# Fitting an antibody Fv to the β-strands of LptA

A single histidine sat among the threonines, asparagines and charged side chains of this site, on a run of β-strands that also carried exposed phenylalanines. The target was the lipopolysaccharide export system protein LptA from Pasteurellaceae, and the binder was an antibody Fv. All structures and binding outcomes here came from computational prediction, and none was measured in an experiment.

Target sequence: MKLVSNKILFLATMVLASSSAFALKDDVNQPINIVSDNQSLDMEKSVVTFTDNVVITQGSIVIKANKVVITRPAEKSGKKETVEAFGTPVTFHQQLDNGKPVDGKANKVHYDLGNEFLTLTNNAELKQLDSKINGSVITYDVKKQQLKANGNGKSRVTTVLIPSQLQQAKGK

Starting Fv: VH: DVQLQESGPSLVKPSQTLSLTCSVTGDSIKSGLWSWIRKFPGNRLEYMGYVGGKKDTYYNPSLKSRISITRDTSKNQYYLDLNSVTTEDTATYYCANELLDYWGQGTLVTVSA VL: DIVLTQSPATLSVTPGNSVSLSCRASQSIEPHLHWYQQKSHESPRLLIKYADTLESGIPSRFRGRGRGTRFRLSINSVETEDFGMYFCQQSFNQPLTFGGGTKLEIK

Computed backbone of the complex, before any changes:
């Protein structure tokens, strides 16, 4: 039984970058490796849980969390897997085709593979080099290439943009 | 299977601190986020906050710094302290895991002179 | 805070009939909406997670749908054990919040 799809694609597009030079290299075609202190499989619920010191790698993609829960819905439902990661913080790192890093963190990450919708919750941050966005929640709709960030009434969204780092469509 | 059980006093006087314990079996509290929720008379539920690893803690701003949630991983227990209680804090208190899919049975705490 | 408004407050139904409960969010919460049942003297029981995903062990007569701001819980052919309180809950942003509940009672 495959525990994780071979085509898991993490968000590589951020408000900080929107050119084709930021397209993923062959990361999504690389093996997915998951290392943790503990693993459990609930066959009835079709849930795989990885706990303590969880590290997920796929090519240049590195995700670190305290706990990862992968849920596989029934095939007839028409839905795909969901991935939840928990930590203080959950971190993610990826190297884009242009060699520039993309880094993210939050206390909770939810990825809905079917809708290709990423949610970063609690102390969320996405950054590329020195340009970053922080919020209580950050969402990314992969299909629409839309990033949204929200505060929570007490915390406001903050954005730092470094113009020299946000070159779009240059050399096209 | 994960099980959670609340324990503590059922009666607390106004201005005192309400202290509750959640005992967890079937999972380690060293990872994940562990929550407190309360239900007031009249069926209103309020999320109070959570505790996680490396002092990752969230408190609902509605509780105005009266709340503290802590844990003891050696006992696999986590705790709620609510300071300066009033009769408006009378509620059934629940502990729950991070996904809110496992709940304790709840403990009614009455705040009365 | 994200406000969840449930309607109706009370729903009377004869066993065997079907019902639908509503939950409206004050802002888009995408699929981050969950449904709970709470019977007298019991803790809340998760029925539906992420708007439409049935929790293991929950009868298939329960069905959730919705995305964004409008969500519904349907119960086909209500059974006597289904009477009780139903709450929606959002996990999109802190603090987590619950709806005011719908009481499902025998007609």
């Amino acid at each position: 039984m495959k525990l994780v799809s071979n085509k898991i694609l993490f968000l590589a597009t951020m408000v900080l970058a929107s050119s084709s030079a930021f397209a993923l290299k062959d990361d999504v075609n690389q093996p997915i490796n998951i290392v943790s202190d503990n693993q459990s499989l609930d066959m009835e619920k079709s849930v795989v849980t990885f706990t303590d010191n969880v590290v997920i790698t796929q090519g240049s993609i590195v995700i670190k969390a305290n706990k990862v829960v992968i849920t596989r819905p029934a095939e007839k439902s028409g839905k795909k897997e969901t991935v939840e990661a928990f930590g203080t913080p959950v971190t993610f790192h990826q190297q884009l085709d242009n060699g520039k890093p993309v880094d993210g963190k939050a206390n909770k990450v939810h990825y809905d593979l079917g809708n290709e919708f990423l949610t970063l919750t609690n102390n969320a941050e996405l950054k590329q080099l020195d340009s970053k966005i922080n919020g209580s929640v950050i969402t990314y709709d992969v299909k629409k290439q839309q990033l949204k960030a929200n505060g929570n009434g007490k915390s406001r969204v903050t954005t730092v943009l470094i113009p020299s780092q946000l070159q779009q469509a240059k050399g096209k | 299977d994960v099980q959670l059980q609340e324990s503590g006093p059922s009666l607390v006087k106004p201005s005192q601190t309400l202290s509750l314990t959640c005992s967890v079996t079937g999972d380690s509290i060293k990872s994940g986020l562990w929550s407190w929720i309360r239900k007031f008379p009249g069926n209103r539920l309020e999320y109070m906050g959570y505790v996680g690893g490396k002092k990752d803690t969230y408190y609902n701003p509605s509780l105005k710094s009266r709340i503290s949630i802590t844990r003891d991983t050696s006992k696999n227990q986590y705790y709620l302290d609510l300071n300066s209680v009033t009769t408006e804090d009378t509620a059934t208190y629940y502990c729950a895991n991070e996904l809110l899919d496992y709940w304790g049975q709840g403990t009614l705490v009455t705040v009365s002179a | 805070d994200i406000v969840l408004t449930q309607s109706p407050a009370t729903l009377s139904v004869t066993p065997g009939n079907s019902v639908s409960l509503s939950c409206r969010a004050s802002q888009s919460i995408e699929p981050h909406l969950h449904w709970y049942q709470q019977k007298s003297h019991e803790s809340p029981r998760l029925l539906i997670k992420y708007a439409d995903t049935l929790e293991s062990g929950i009868p298939s007569r329960f069905r959730g749908r919705g995305r964004g701001t409008r969500f519904r819980l349907s119960i086909n052919s209500v059974e006597t054990e289904d009477f009780g309180m139903y709450f929606c809950q959002q996990s999109f942003n802190q603090p987590l919040t619950f709806g005011g509940g719908t009481k499902l009672e025998i007609k």

Residues are numbered sequentially along each chain rather than by an antibody convention, and binder residues are marked VH or VL. Each candidate was built on the best design so far, the template, and compared with it.

## VH S31L

VH S31, in CDR-H1, only grazed the target's T51 and D52. Replacing it with leucine was predicted to weaken binding, and the starting design remained the template.

The candidate could not be placed on the target with confidence, so it offered no new contacts to interpret. A branched hydrocarbon may have been too bulky or too greasy for this polar spot, though that is only an inference.

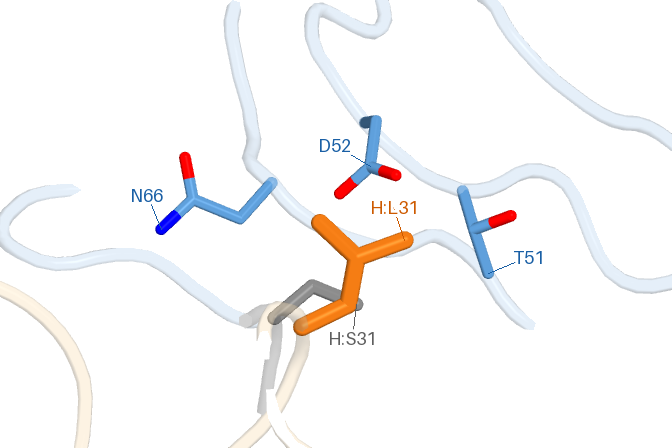
VH S31L laid onto the earlier design's pose near target T51, D52 and N66, with the old side chain in gray, the new one in orange and the target's residues in blue. Throughout, dashed lines are the polar contacts of just the one model drawn; the text counts only contacts that most of the models share.

## VH D27E

VH D27, also in CDR-H1, formed a salt bridge with the target's K67. Lengthening it to glutamate was predicted to be harmless but brought no gain, and the template stayed as it was.

The glutamate made the same salt bridge, and nearby VH S31 picked up a hydrogen bond to target D52. A flexible lysine can probably meet a carboxylate at either length.

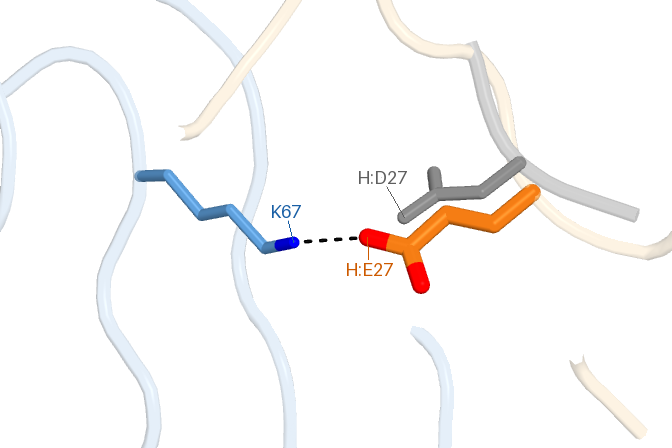
VH D27E beside the target's K67.

## VL S56R

VL S56, in CDR-L2, rested against the target's K45. With arginine in its place, predicted affinity was essentially unchanged, so serine was kept.

The arginine lay along target E44 and K45 and hydrogen-bonded to the E44 backbone. Contacts with such an exposed loop may be worth little more than the cost of ordering a long side chain.

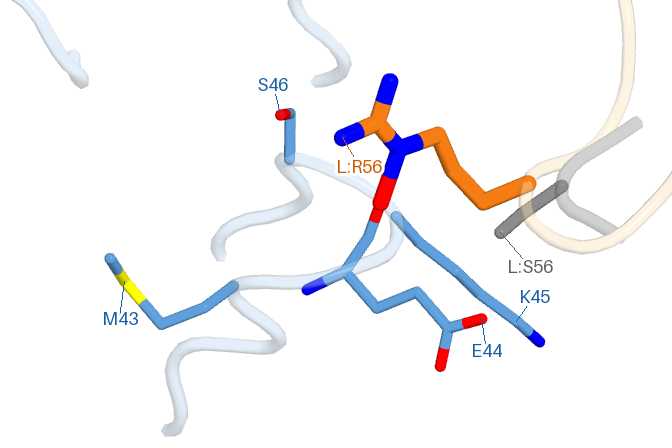
VL S56R with target residues M43, E44, K45 and S46.

## VL E30G

VL E30, in CDR-L1, lay against the ring of the target's F117, and substitution with glycine removed its side chain. This candidate was expected to be a far weaker binder and was dropped.

No reliable binding mode emerged. The methylenes of a glutamate can cover an aromatic surface, so losing that cover is one plausible cause. Glycine may also have loosened the loop that holds VL H32 against target H110 and T119.

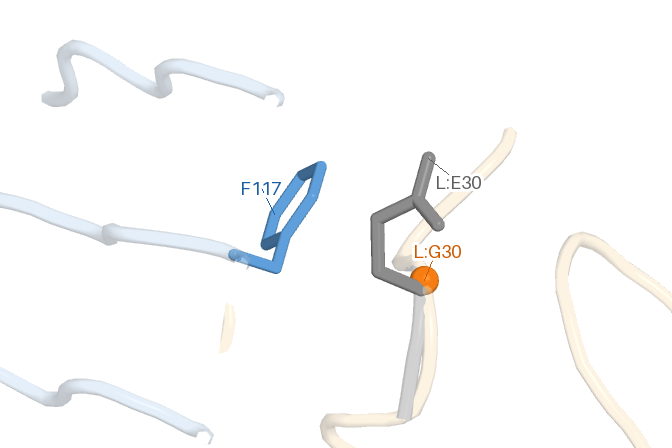
VL E30G laid onto the earlier design's pose beside the target's F117.

## VH D56Q and VL Q94Y

VH D56, in CDR-H2, touched target T88 and hydrogen-bonded to N107, while VL Q94, in CDR-L3, made only glancing contact with target N122 and N152. They became glutamine and tyrosine, respectively. Together the substitutions were predicted to stabilize the complex, and this candidate became the template.

VH Q56 kept both of the aspartate's interactions and also lay against target N107. VL Y94 settled onto target T121 and N122, with a backbone hydrogen bond to N152. Elsewhere, VH L33 reached target F86, VH E98 reached K67 and VH L99 reached E84. The larger side chains probably let the surfaces fit more closely, but neither was tested alone, so the credit belongs to the pair.

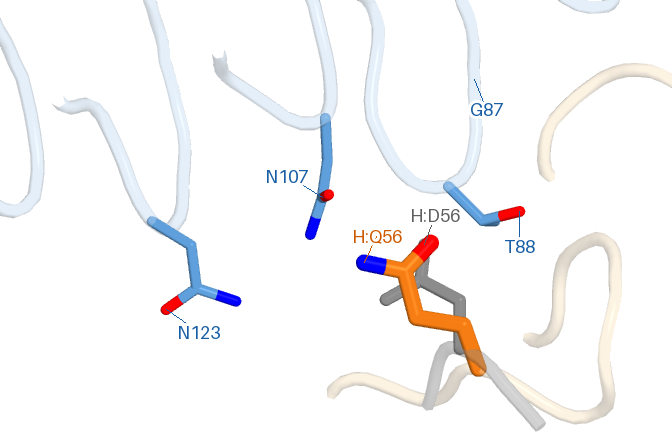
VH D56Q among target residues G87, T88, N107 and N123.

## VH Y58W and VL F92Y

VH Y58, in CDR-H2, just brushed the target's N122, and VL F92, in CDR-L3, sat on target V137 and T139. The first became tryptophan and the second tyrosine. Predicted affinity decreased, and neither substitution was kept.

The tryptophan engaged N122 no better than tyrosine had. VL Y92 stayed on V137 and T139 and added a hydrogen bond to target N150, but VL Y94 lost its backbone bond to target N152. The new hydroxyl may have nudged CDR-L3, or the indole may have fitted poorly; this candidate could not separate the two.

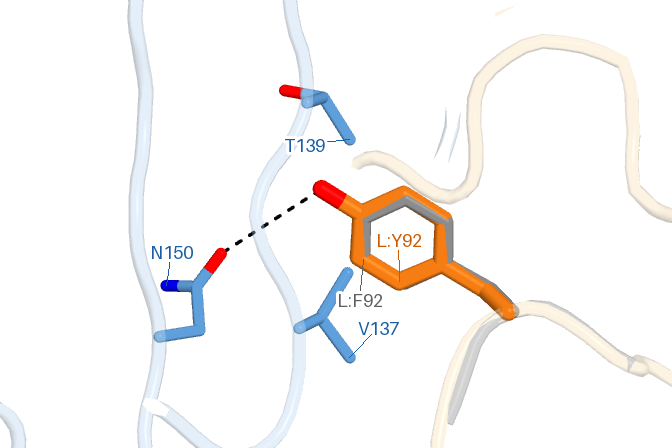
VL F92Y with target residues V137, T139 and N150.

## VL Y50G

VL Y50, in CDR-L2, lay across the target's E84 and H110 and hydrogen-bonded to E84. Cutting it back to glycine was predicted to be very harmful, and the tyrosine stayed.

The Fv adopted a different pose, in which the glycine merely skimmed target E44. Tyrosine offers both a flat surface for a histidine and a hydroxyl for a carboxylate, and that combination probably helped fix the binder's orientation.

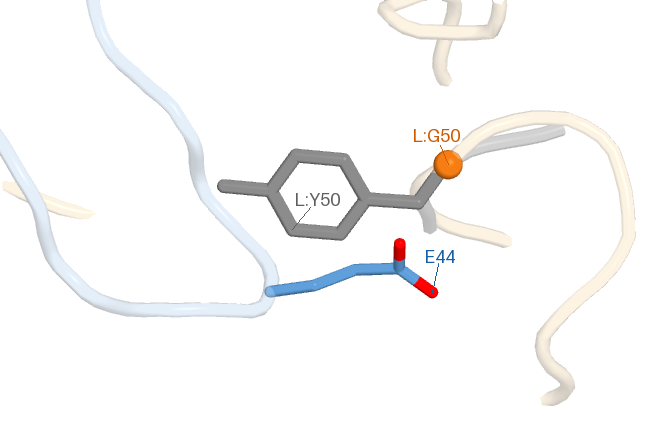
VL Y50G near the target's E44, with the old binder laid onto the new pose.

## VL K49R and VL N93K

The framework residue VL K49 had only slight contact with target T71. VL N93, in CDR-L3, leaned on target V137 and hydrogen-bonded to S136 and the G151 backbone. Changing them to arginine and lysine, respectively, was predicted to weaken binding severely, and both were discarded.

The position of this Fv on the target was too uncertain for its contacts to be read. A long, cationic lysine would be unlikely to reproduce the asparagine's short-range hydrogen bonds, which makes it a reasonable suspect. The arginine, next to VL Y50, could also have been responsible.

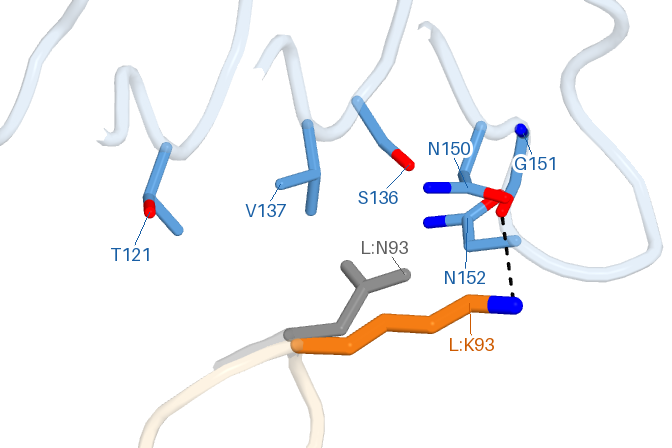
VL N93K among target residues T121, S136, V137, N150, G151 and N152.

## VL S91N

VL S91, in CDR-L3, was at the fringe of the target's K108. The asparagine candidate was expected to be a weaker binder, so the template was unchanged.

It nevertheless showed a backbone hydrogen bond between VL N91 and K108, and a new salt bridge from VL E55 to target K45. These gains do not account for the predicted loss, although the larger side chain may have been awkward to accommodate.

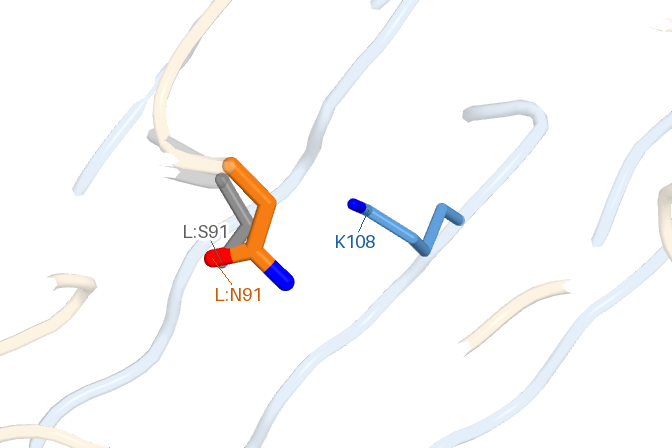
VL S91N beside the target's K108.

## VH Y58D

VH Y58, still only brushing the target's N122, was now changed on its own to aspartate. Predicted affinity increased, and this became the template, with VH D56Q and VL Q94Y carried along.

The aspartate hydrogen-bonded to N122 and formed a salt bridge with target K154. Around it, VH Y50 moved against N122, VH Y59 made a backbone hydrogen bond to K154, and VL S91 made one to target K108, while VH L99 lost touch with target E84. An amide and a lysine are natural partners for a carboxylate, which probably explains why a small acid engaged this spot when neither aromatic ring had.

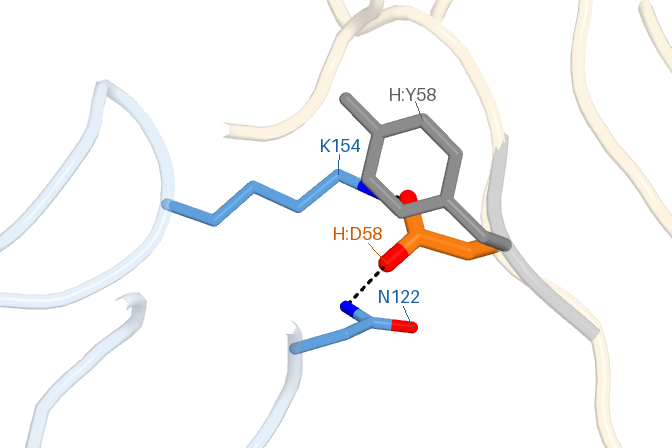
VH Y58D with the target's N122 and K154.

## VL P31K

VL P31, in CDR-L1, had no consistent contact with the target. Substituting lysine was predicted to be neutral for binding, and proline was retained.

The lysine only just reached target N115 and formed no salt bridge. It presumably remained mostly in solvent, where its charge had little to contribute.

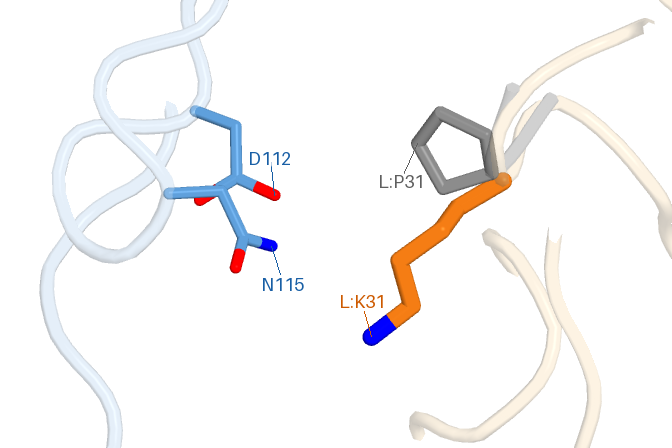
VL P31K near the target's D112 and N115.

## VH Y59E and VL S56Y

VH Y59, in CDR-H2, made a backbone hydrogen bond to target K154. In this template VL S56 touched target K45 and hydrogen-bonded to the E44 backbone. Changing them to glutamate and tyrosine, respectively, was predicted neither to strengthen nor to weaken binding appreciably, and the template stood.

VH E59 kept the bond to K154, as one might expect of a main-chain interaction, but added no salt bridge. VL Y56 lay against E44 and K45 without the serine's hydrogen bond, and VL S91 lost its bond to target K108. Both positions seemed tolerant, though small opposing effects could have cancelled.

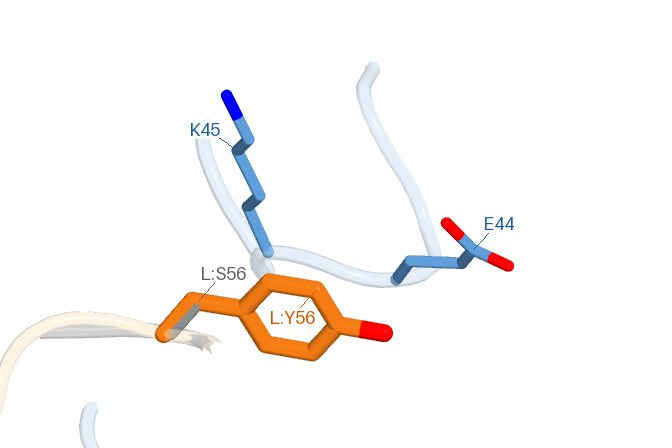
VL S56Y beside the target's E44 and K45.

## VL N93D

VL N93 rested on target V137 and hydrogen-bonded to S136 and the G151 backbone. Swapping its amide for the carboxylate of aspartate was predicted to be helpful, and the candidate became the template.

VL D93 kept the contacts with S136 and V137 and traded the G151 bond for one to target N152. Aspartate has nearly the shape of asparagine but is a stronger hydrogen-bond acceptor, which probably suited these neighbors. That reading would also fit the poor showing of the earlier candidate with lysine here, although it carried another substitution.

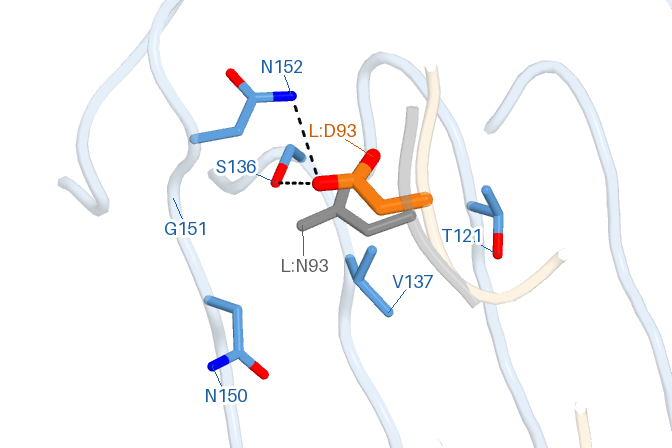
VL N93D among target residues T121, S136, V137, N150, G151 and N152.

## VL S56L

VL S56, lying against the target's K45, was changed to leucine. The candidate was expected to bind about as well as the template and was not adopted.

The leucine touched both target E44 and K45, while VL D52 lost its backbone hydrogen bond to target K79. Arginine, tyrosine and leucine had each spread over this loop without a predicted benefit, suggesting that extra contact here counted for little.

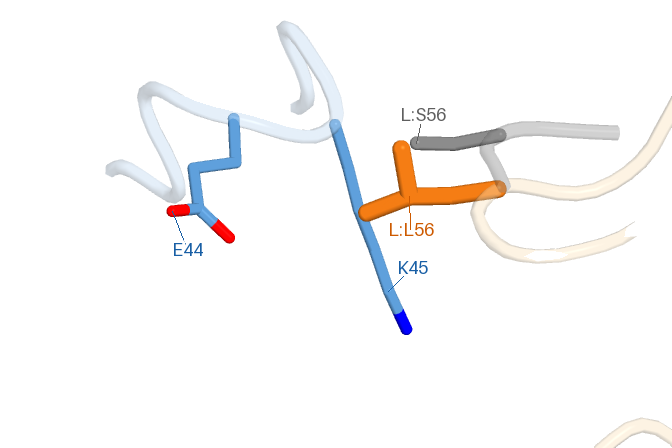
VL S56L beside the target's E44 and K45.

## The resulting design

The best design overall carried VH D56Q, VH Y58D, VL N93D and VL Q94Y. It was expected to be a far stronger binder than the starting Fv, and its interface was predicted with confidence.

Final Fv: VH: DVQLQESGPSLVKPSQTLSLTCSVTGDSIKSGLWSWIRKFPGNRLEYMGYVGGKKQTDYNPSLKSRISITRDTSKNQYYLDLNSVTTEDTATYYCANELLDYWGQGTLVTVSA VL: DIVLTQSPATLSVTPGNSVSLSCRASQSIEPHLHWYQQKSHESPRLLIKYADTLESGIPSRFRGRGRGTRFRLSINSVETEDFGMYFCQQSFDYPLTFGGGTKLEIK

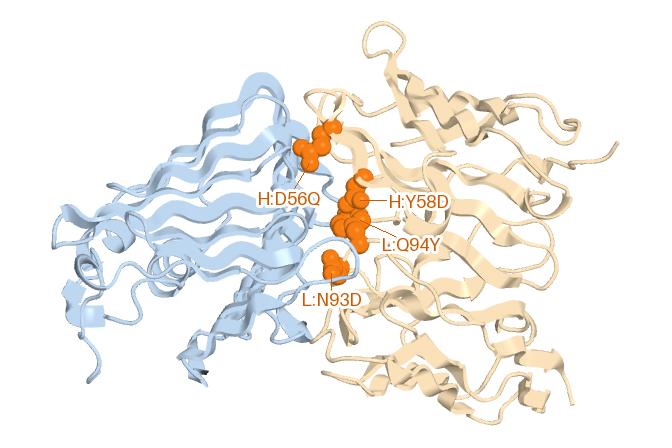
The whole final complex, with the target in pale blue, the binder in pale orange and the side chains that differ from the start as orange spheres.

## What LptA wants from a binder

The predictions favored keeping cover over the target's aromatic residues. VL Y50 on target H110 and E84, and VL E30 on target F117, were the clearest cases, since glycine at either was predicted to be very costly. VL H32 on target H110 and T119, and VH L33, E98 and L99 around target F86, also carried the modelled interface but were never varied.

They also favored short acids where the target offered hydrogen-bond donors: VH D58 for target N122 and K154, and VL D93 for target S136 and N152. Either acid served at VH 27, opposite target K67. VH Q56 on target T88 and VL Y94 on target T121 and N122 were favored as a pair, with VL F92 left on target V137 and T139.

The predictions argued against enlarging the serines at VH 31 and VL 91 to leucine and asparagine, and against the pairings of VH Y58W with VL F92Y and VL K49R with VL N93K. Changes at VL 31, VL 56 and VH 59 offered little. Added contacts alone were a poor guide to predicted affinity, and the single substitutions that raised it each placed a small carboxylate beside partners able to bond with it.